Editing a minibinder against a gamma-glutamylcyclotransferase family protein

The target is a gamma-glutamylcyclotransferase family protein.

Target sequence: MHHVFVYGTLRKEQTNAHYMQSAICIADKAWTYGKLFDTNEGYPAMTYSSEEKVYGEVYEVNDDILSKLDELEEYTGNAETDLYDRITQTVYVADREIEAYVYLAQDKNMLKKVIISGDWLKYQQGK

Starting binder sequence: VTLEERVRRNEAFIRLLERNRGRSREELAEIMARWMDEQGISRRSPSPRSYRKYRILFERFLEEQ

Predicted structure:
């Protein structure tokens, strides 16, 4: 079993939420250090930041679900061909810290507009 | 599709560009468009991320050429 922090289209009620249908949501209010961007392609991308926060959810997933998430994110583990890297990062929930996978953008050309709130759902509501 | 299939497709695309190194941007773009069509890759299918990824790989190749 793995923990995955999701901050965009995989979140509840978002366009790819169905990928998490059989996963266990272990935190529906979580955050991690990072900077959030709109890609202008209908999904966000995140980079690391030690000063800013990205808000999301944490799920427990099996190998099959993780494989499907990697496919969606075009992650293979080869930095020469991947858009996203999948890394392990500390995620903060109200009363604890969880080590979880996070998909980070590797290409600056994806990073079109800063989402100042760090929250894709809040940003979508303000549109 | 499996991880192995995804890796092979990525490698095939890179080899396609390498075999055509030295061609103009316009020629390479036509080669890429034909290859994408053969793979069933469009702006929406199989996903926007797939299309975007190959576009980014193409641009990186041009910068190195």
């Amino acid at each position: 079993m793995h923990h995955v922090f999701v901050y965009g289209t995989l979140r509840k009620e978002q366009t790819n939420a169905h990928y998490m249908q059989s996963a266990i949501c272990i935190a529906d209010k979580a955050w991690t250090y990072g900077k959030l961007f709109d890609t202008n392609e209908g999904y966000p991308a995140m980079t690391y930041s030690s000063e800013e926060k990205v808000y999301g959810e944490v799920y427990e997933v099996n190998d099959d679900i993780l494989s499907k998430l990697d496919e969606l994110e075009e992650y293979t583990g080869n930095a020469e061909t991947d858009l996203y890297d999948r890394i392990t990062q500390t995620v903060y929930v109200a009363d604890r810290e969880i080590e979880a996978y996070v998909y980070l953008a590797q290409d600056k050309n994806m990073l079109k507009k800063v989402i100042i709130s760090g929250d894709w759902l809040k940003y979508q509501q303000g549109k | 599709v499996t991880l192995e299939e995804r890796v092979r497709r990525n490698e095939a695309f890179i080899r396609l560009l390498e075999r055509n190194r030295g061609r103009s941007r316009e020629e390479l773009a036509e080669i890429m468009a034909r290859w994408m069509d053969e793979q069933g890759i469009s702006r929406r299918s199989p996903s926007p991320r797939s299309y975007r990824k190959y576009r980014i790989l193409f641009e990186r190749f041009l910068e190195e050429q």

All structures here are models, and the effects on binding are computed estimates that have not been tested by experiment.

The first step changes the binder's leucine 57 to threonine. Predicted affinity is far lower than for the parent sequence, meaning the best design so far. Leu57, in the third helix, rests against the target's Thr81. With threonine, the model cannot place the binder reliably, perhaps because the shorter, more polar side chain covers that spot poorly.

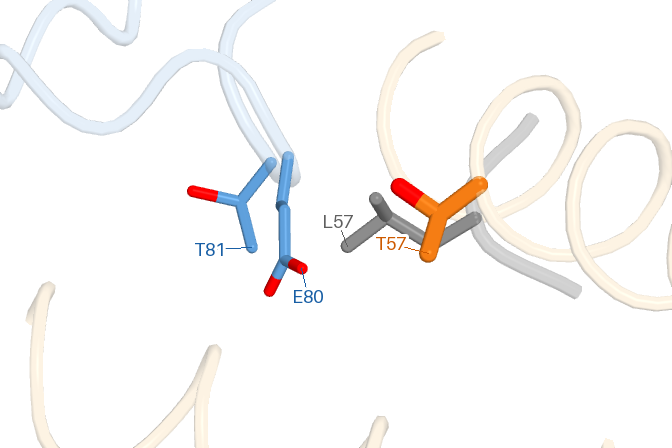
Leucine 57 to threonine beside the target's Glu80 and Thr81, with the old side chain in gray, the new one in orange and target residues in blue. Each close-up shows one of several predicted models, with close polar atoms joined by dashes; only those that persist from model to model count as bonds in the text.

Next, asparagine 10 in the first helix goes to threonine. The computed change in binding is a decrease. Asn10 also lies against the target's Thr81, and the variant has no dependable docked structure. Threonine branches close to the backbone and may lack the reach of asparagine.

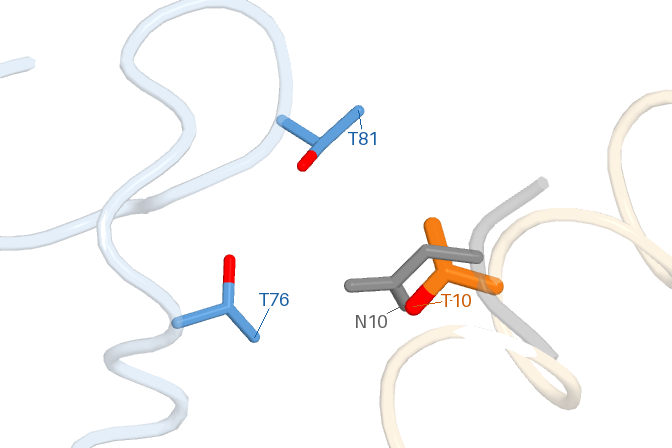
Asparagine 10 to threonine, with the target's Thr76 and Thr81.

Changing leucine 57 to asparagine is predicted to make the binder hold the target less well. Asn57 keeps the contact with the target's Thr81 and adds a hydrogen bond to its backbone, while the binder's Arg52 loses touch with the target's Met110. A polar group must shed water to form such a bond, so it may not make up for leucine's nonpolar surface.

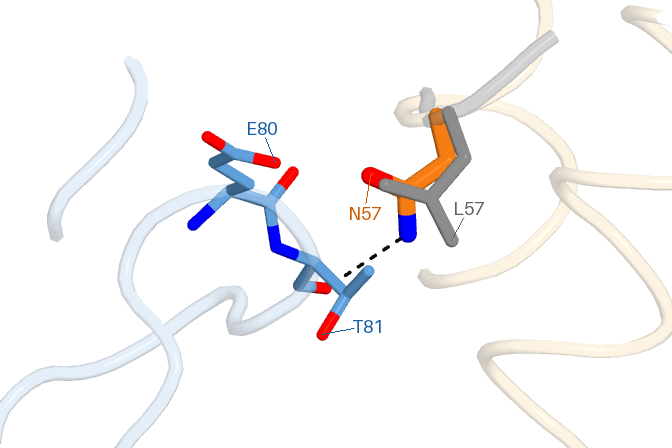
Leucine 57 to asparagine, with the target's Glu80 and Thr81.

With arginine 49 changed to methionine, modeled affinity is similar to that of the parent sequence. Arg49, in the third helix, lies against the target's Tyr43, Leu72 and Glu73 and forms a salt bridge with Glu73. Met49 touches Tyr43 and Glu74 instead. Elsewhere, the binder's Arg52 is no longer close to the target's like-charged Lys112, which may offset the lost bridge. The parent sequence stays.

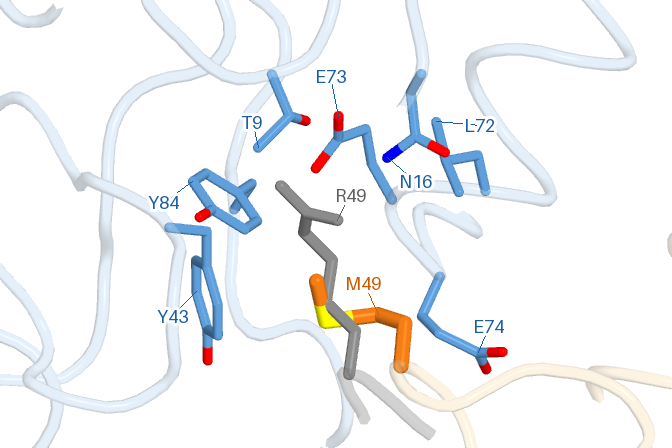
Arginine 49 to methionine among target residues including Tyr43, Leu72, Glu73 and Glu74.

The next step pairs serine 47 to glycine with lysine 53 to isoleucine. The estimated change in binding is a large decrease, and the placement of the binder becomes uncertain. Ser47, in a loop, only grazes the target's Glu74. Lys53, in the third helix, forms a salt bridge with Glu74 and leans on the target's Leu83. Losing that charge is a plausible cause, but glycine may also loosen the loop.

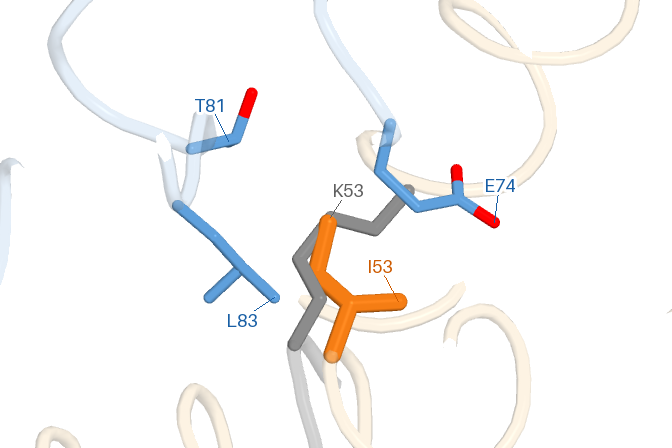
Lysine 53 to isoleucine, with the target's Glu74, Thr81 and Leu83.

Together, arginine 49 to leucine and arginine 60 to leucine are expected to make the design bind worse. Leu49 nestles among the target's Tyr43, Glu73, Glu74, Leu83 and Tyr84, but cannot form a salt bridge. Arg60, further along the same helix, pairs with the target's Asp107 and hydrogen bonds to the backbone of Glu80, whereas Leu60 makes no lasting contact. Since methionine is tolerated at 49, position 60 is the likelier culprit, though the edits are not tested apart.

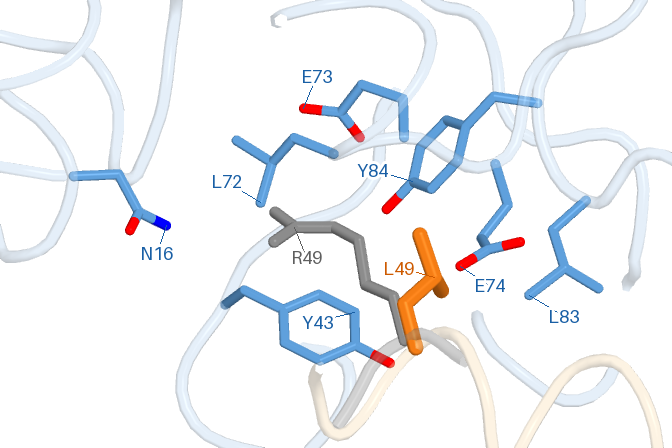
Arginine 49 to leucine among target residues including Tyr43, Glu73, Glu74, Leu83 and Tyr84.

Serine 50 to proline and arginine 52 to phenylalanine come next, both in the third helix. Predicted affinity is higher, and the pair enters the parent sequence. Ser50's hydrogen bond to the target's Glu74 gives way to packing by proline. Arg52 touches the target's Met110 and bonds to the backbone of Asn109, but sits near the positive Lys112. Phe52 lies against the target's Glu41 instead, and the binder's Arg60 gains a bond to the backbone of the target's Ala79. Relief of charge repulsion may help, as may proline's rigidity near the start of a helix, but neither edit can be credited alone.

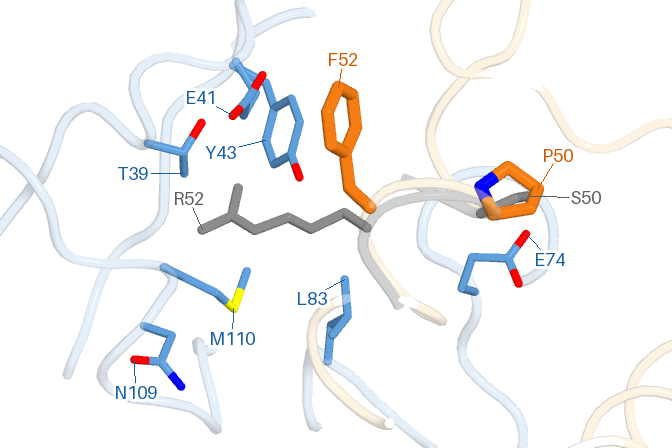
Arginine 52 to phenylalanine and serine 50 to proline, with target residues including Glu41, Glu74, Asn109 and Met110.

Arginine 9 to glutamate is then combined with phenylalanine 52 to tyrosine. The computed result is a large decrease in binding. Arg9, in the first helix, only brushes the target's Glu74, and Glu9 holds no contact. Tyr52 adds a hydrogen bond to the target's Glu41, but the binder's Arg43 loses its salt bridge to that residue. The binder's Arg6 also swings from the target's Glu71 and Tyr75 to Glu74. Either the added negative charge near an acidic surface or the new hydroxyl could be responsible.

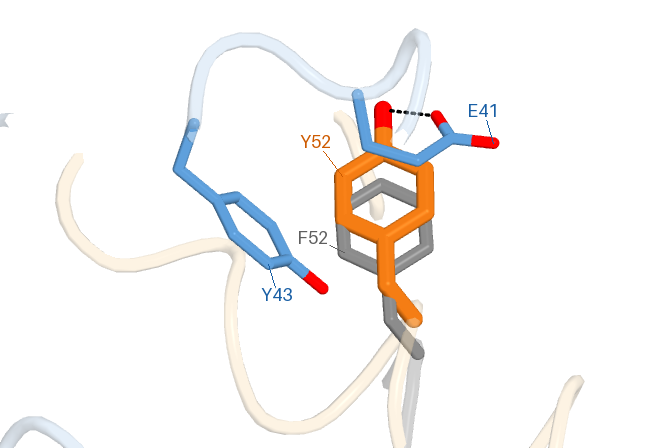
Phenylalanine 52 to tyrosine, with the target's Glu41 and Tyr43.

Changing asparagine 10 to glutamine is predicted to make the design bind much worse. In the current parent sequence, Asn10 both touches the target's Thr81 and hydrogen bonds to it. Glutamine offers the same amide one carbon further out, yet yields no trustworthy complex, which suggests that the position of the amide matters.

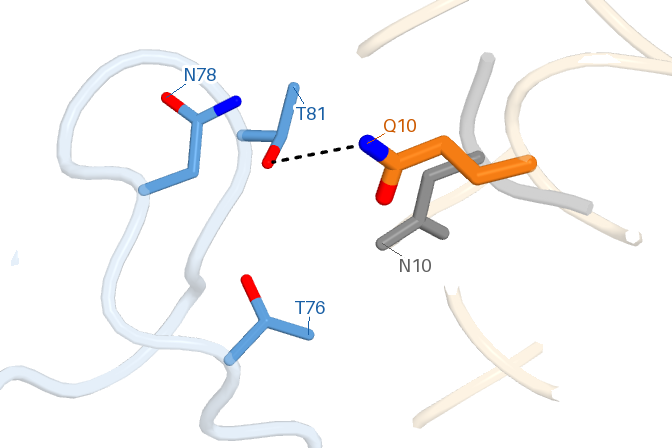
Asparagine 10 to glutamine, with the target's Thr76, Asn78 and Thr81.

With asparagine 10 changed to leucine, modeled affinity is far lower, and the binder again finds no settled position. Leucine is close to asparagine in shape, but its side chain cannot hydrogen bond to the target's Thr81. Shape alone seems insufficient here.

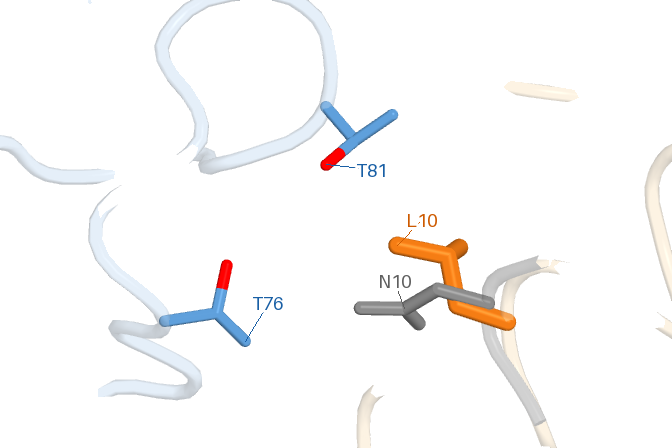
Asparagine 10 to leucine, with the target's Thr76 and Thr81.

The following step changes leucine 57 to tyrosine and arginine 60 to phenylalanine. The estimated effect on binding is a decrease. Tyr57 rests on the target's Glu80 in place of Thr81. Phe60 has no stable contact, giving up arginine's links to the target's Asp107 and the backbone of Ala79 and Glu80. The larger rings apparently do not replace what is lost, though the share of each is unknown.

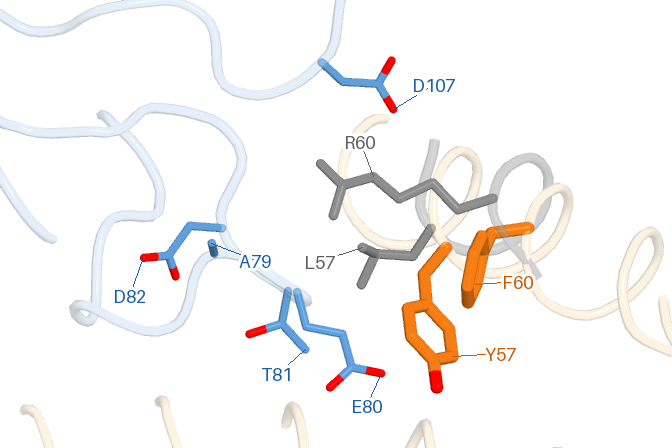
Arginine 60 to phenylalanine and leucine 57 to tyrosine, with target residues including Ala79, Glu80, Thr81 and Asp107.

On its own, arginine 60 to tyrosine is expected to weaken the binder's hold. Tyr60 touches the target's Asp107 and hydrogen bonds to it, but the salt bridge and the backbone bonds to Ala79 and Glu80 are gone. Like the leucine and phenylalanine variants, this points to a need for a positive group that can donate hydrogen bonds in several directions.

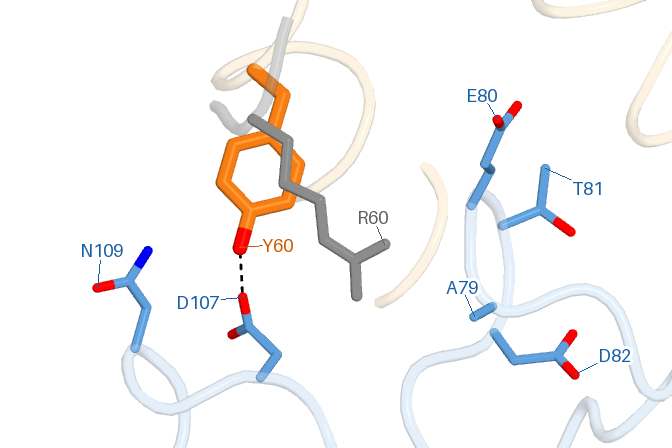
Arginine 60 to tyrosine, with target residues including Ala79, Glu80 and Asp107.

For leucine 3 to valine, predicted affinity is higher, and the edit is carried forward. Both side chains sit on the target's Thr76, near the start of the first helix. With valine, the binder's Arg6 also reaches Thr76, and its Arg49 bonds to the target's Thr9 and touches Leu83, although hydrogen bonds to the target's Glu71 and Ala79 disappear. The smaller side chain may let the binder settle more comfortably.

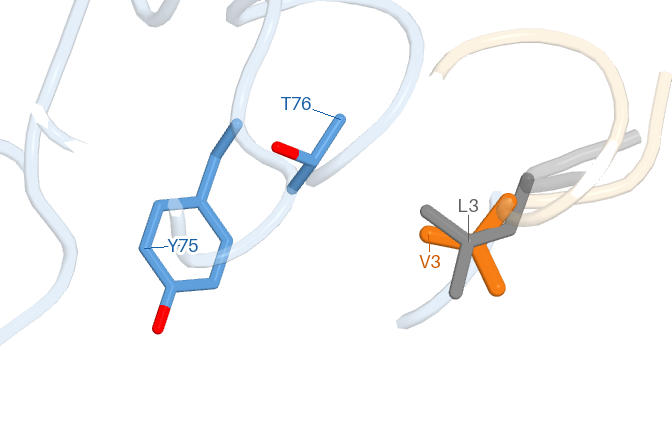
Leucine 3 to valine, with the target's Tyr75 and Thr76.

Aspartate 37 to alanine, together with glutamate 64 to serine, gives essentially no computed change in binding. These positions, in the second and third helices, make no consistent contact with the target before or after, which probably explains the result. Neither edit is kept.

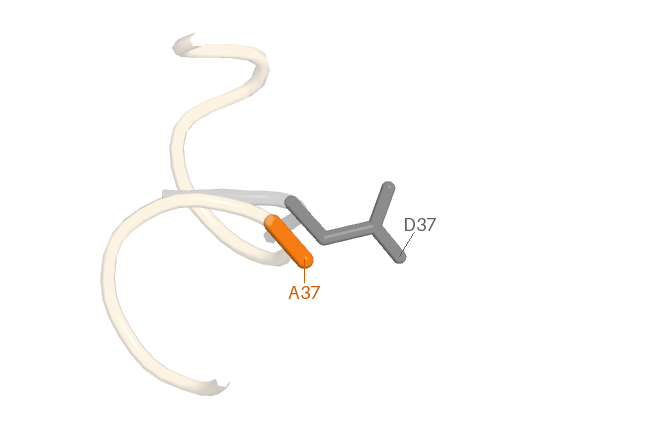
Aspartate 37 to alanine, with no target residue close enough to draw.

Changing asparagine 10 to methionine is predicted to make the design bind far worse. The long, nonpolar side chain cannot reproduce Asn10's hydrogen bond to the target's Thr81, and no reliable complex emerges. With threonine, glutamine and leucine also faring poorly, the site appears to need both the length and the polarity of asparagine.

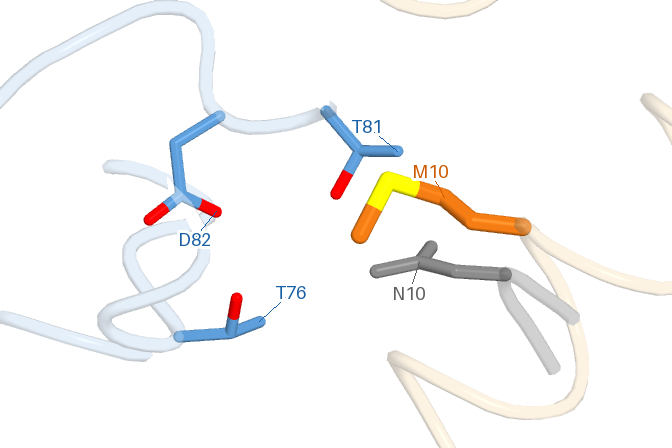
Asparagine 10 to methionine, with the target's Thr76, Thr81 and Asp82.

With proline 48 changed to arginine, modeled affinity is higher, and the edit joins the parent sequence. Pro48, at the start of the third helix, has no regular partner on the target. Arg48 reaches out to hydrogen bond with the backbone of the target's Glu41, and the binder's Phe52 now also meets the target's Leu83 and Met110. The new bond and the better-seated ring may both contribute.

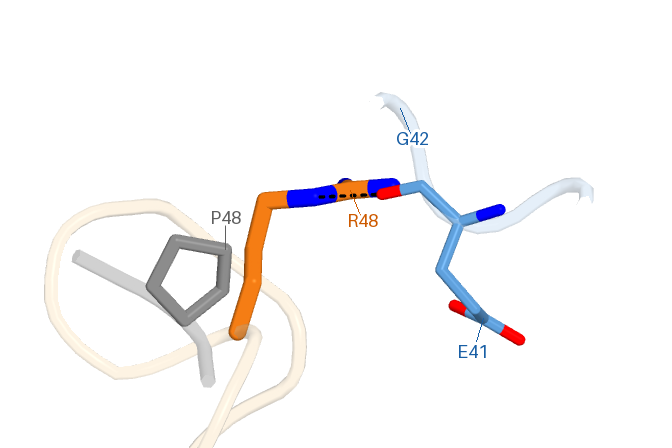
Proline 48 to arginine, with the target's Glu41 and Gly42.

Arginine 6 to phenylalanine brings a large decrease in estimated binding, with no convincing docked structure. Arg6 lies along the target's Glu71 and Thr76 and hydrogen bonds to the backbone of Tyr75. A rigid, nonpolar ring cannot make that bond and is probably a poor match for this polar patch.

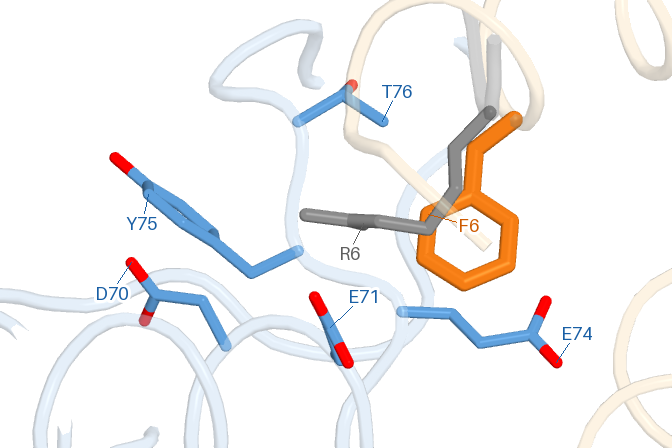
Arginine 6 to phenylalanine, with target residues including Glu71, Tyr75 and Thr76.

Arginine 43 to proline, paired with phenylalanine 52 to tyrosine, is expected to make the design bind much worse. Arg43, in a loop, forms a salt bridge with the target's Glu41, while Pro43 makes no persistent contact. Tyr52 keeps phenylalanine's contacts with the target's Glu41, Leu83 and Met110 and adds Tyr43. Both variants with Tyr52 lose the Arg43 bridge and fall sharply, but each carries another edit, so the tyrosine's own effect stays uncertain.

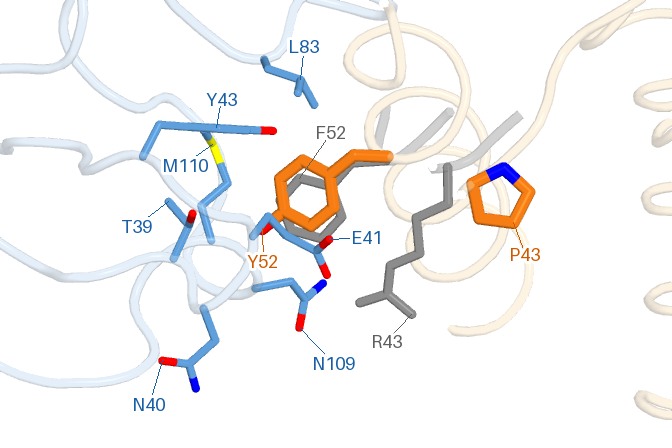
Phenylalanine 52 to tyrosine and arginine 43 to proline, with target residues including Glu41, Tyr43, Leu83 and Met110.

For valine 3 to phenylalanine, predicted affinity is lower. Phe3 still touches the target's Thr76, but the binder's Arg6 loses its contact there and Arg49 leaves the target's Leu83, undoing changes that came with valine. The binder's Ile56 picks up the target's Leu83 and Asn109, evidently without compensating. Valine outperforms both leucine and phenylalanine, suggesting that bulk here shifts the binder unfavorably.

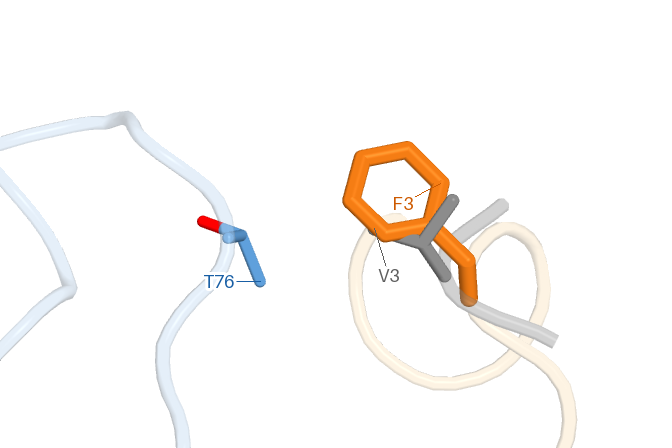
Valine 3 to phenylalanine, with the target's Thr76.

The best design overall carries leucine 3 to valine, proline 48 to arginine, serine 50 to proline and arginine 52 to phenylalanine. It is predicted to bind far better than the starting binder, and its interface is modeled with confidence.

Final binder sequence: VTVEERVRRNEAFIRLLERNRGRSREELAEIMARWMDEQGISRRSPSRRPYFKYRILFERFLEEQ

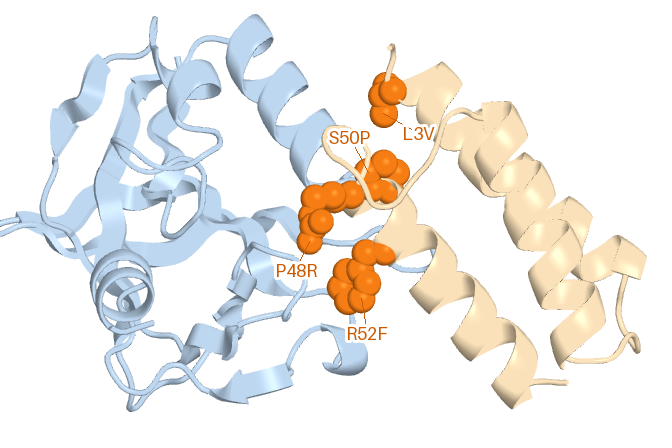
The whole final complex, with the target in pale blue, the binder in pale orange and the side chains that differ from the start as orange spheres.

For this target, the predictions favor a binder that meets acidic residues and exposed backbone with positive side chains, and fits compact ones against Thr76 and Thr81. In the binder's first helix, that means valines at 3 and 7 on the target's Thr76, arginine at 6 for the backbone of Tyr75, and asparagine at 10 for Thr81. In the third helix, they favor leucine at 57 on the target's Thr81, arginine at 60 for Asp107 and the Glu80 backbone, and arginine at 48 for the Glu41 backbone. Support for the binder's Arg43, Pro50, Phe52 and Lys53 comes only from paired edits. Arginine at 49 contacts the target broadly, though methionine does about as well.

The models argue against replacing the binder's Asn10, adding bulk at 3, putting a small polar residue at 57, or trading the arginines at 6 and 60 for uncharged rings. They also counsel caution with tyrosine at 52, and with any new hydrogen bond that comes at the cost of a salt bridge or good nonpolar packing.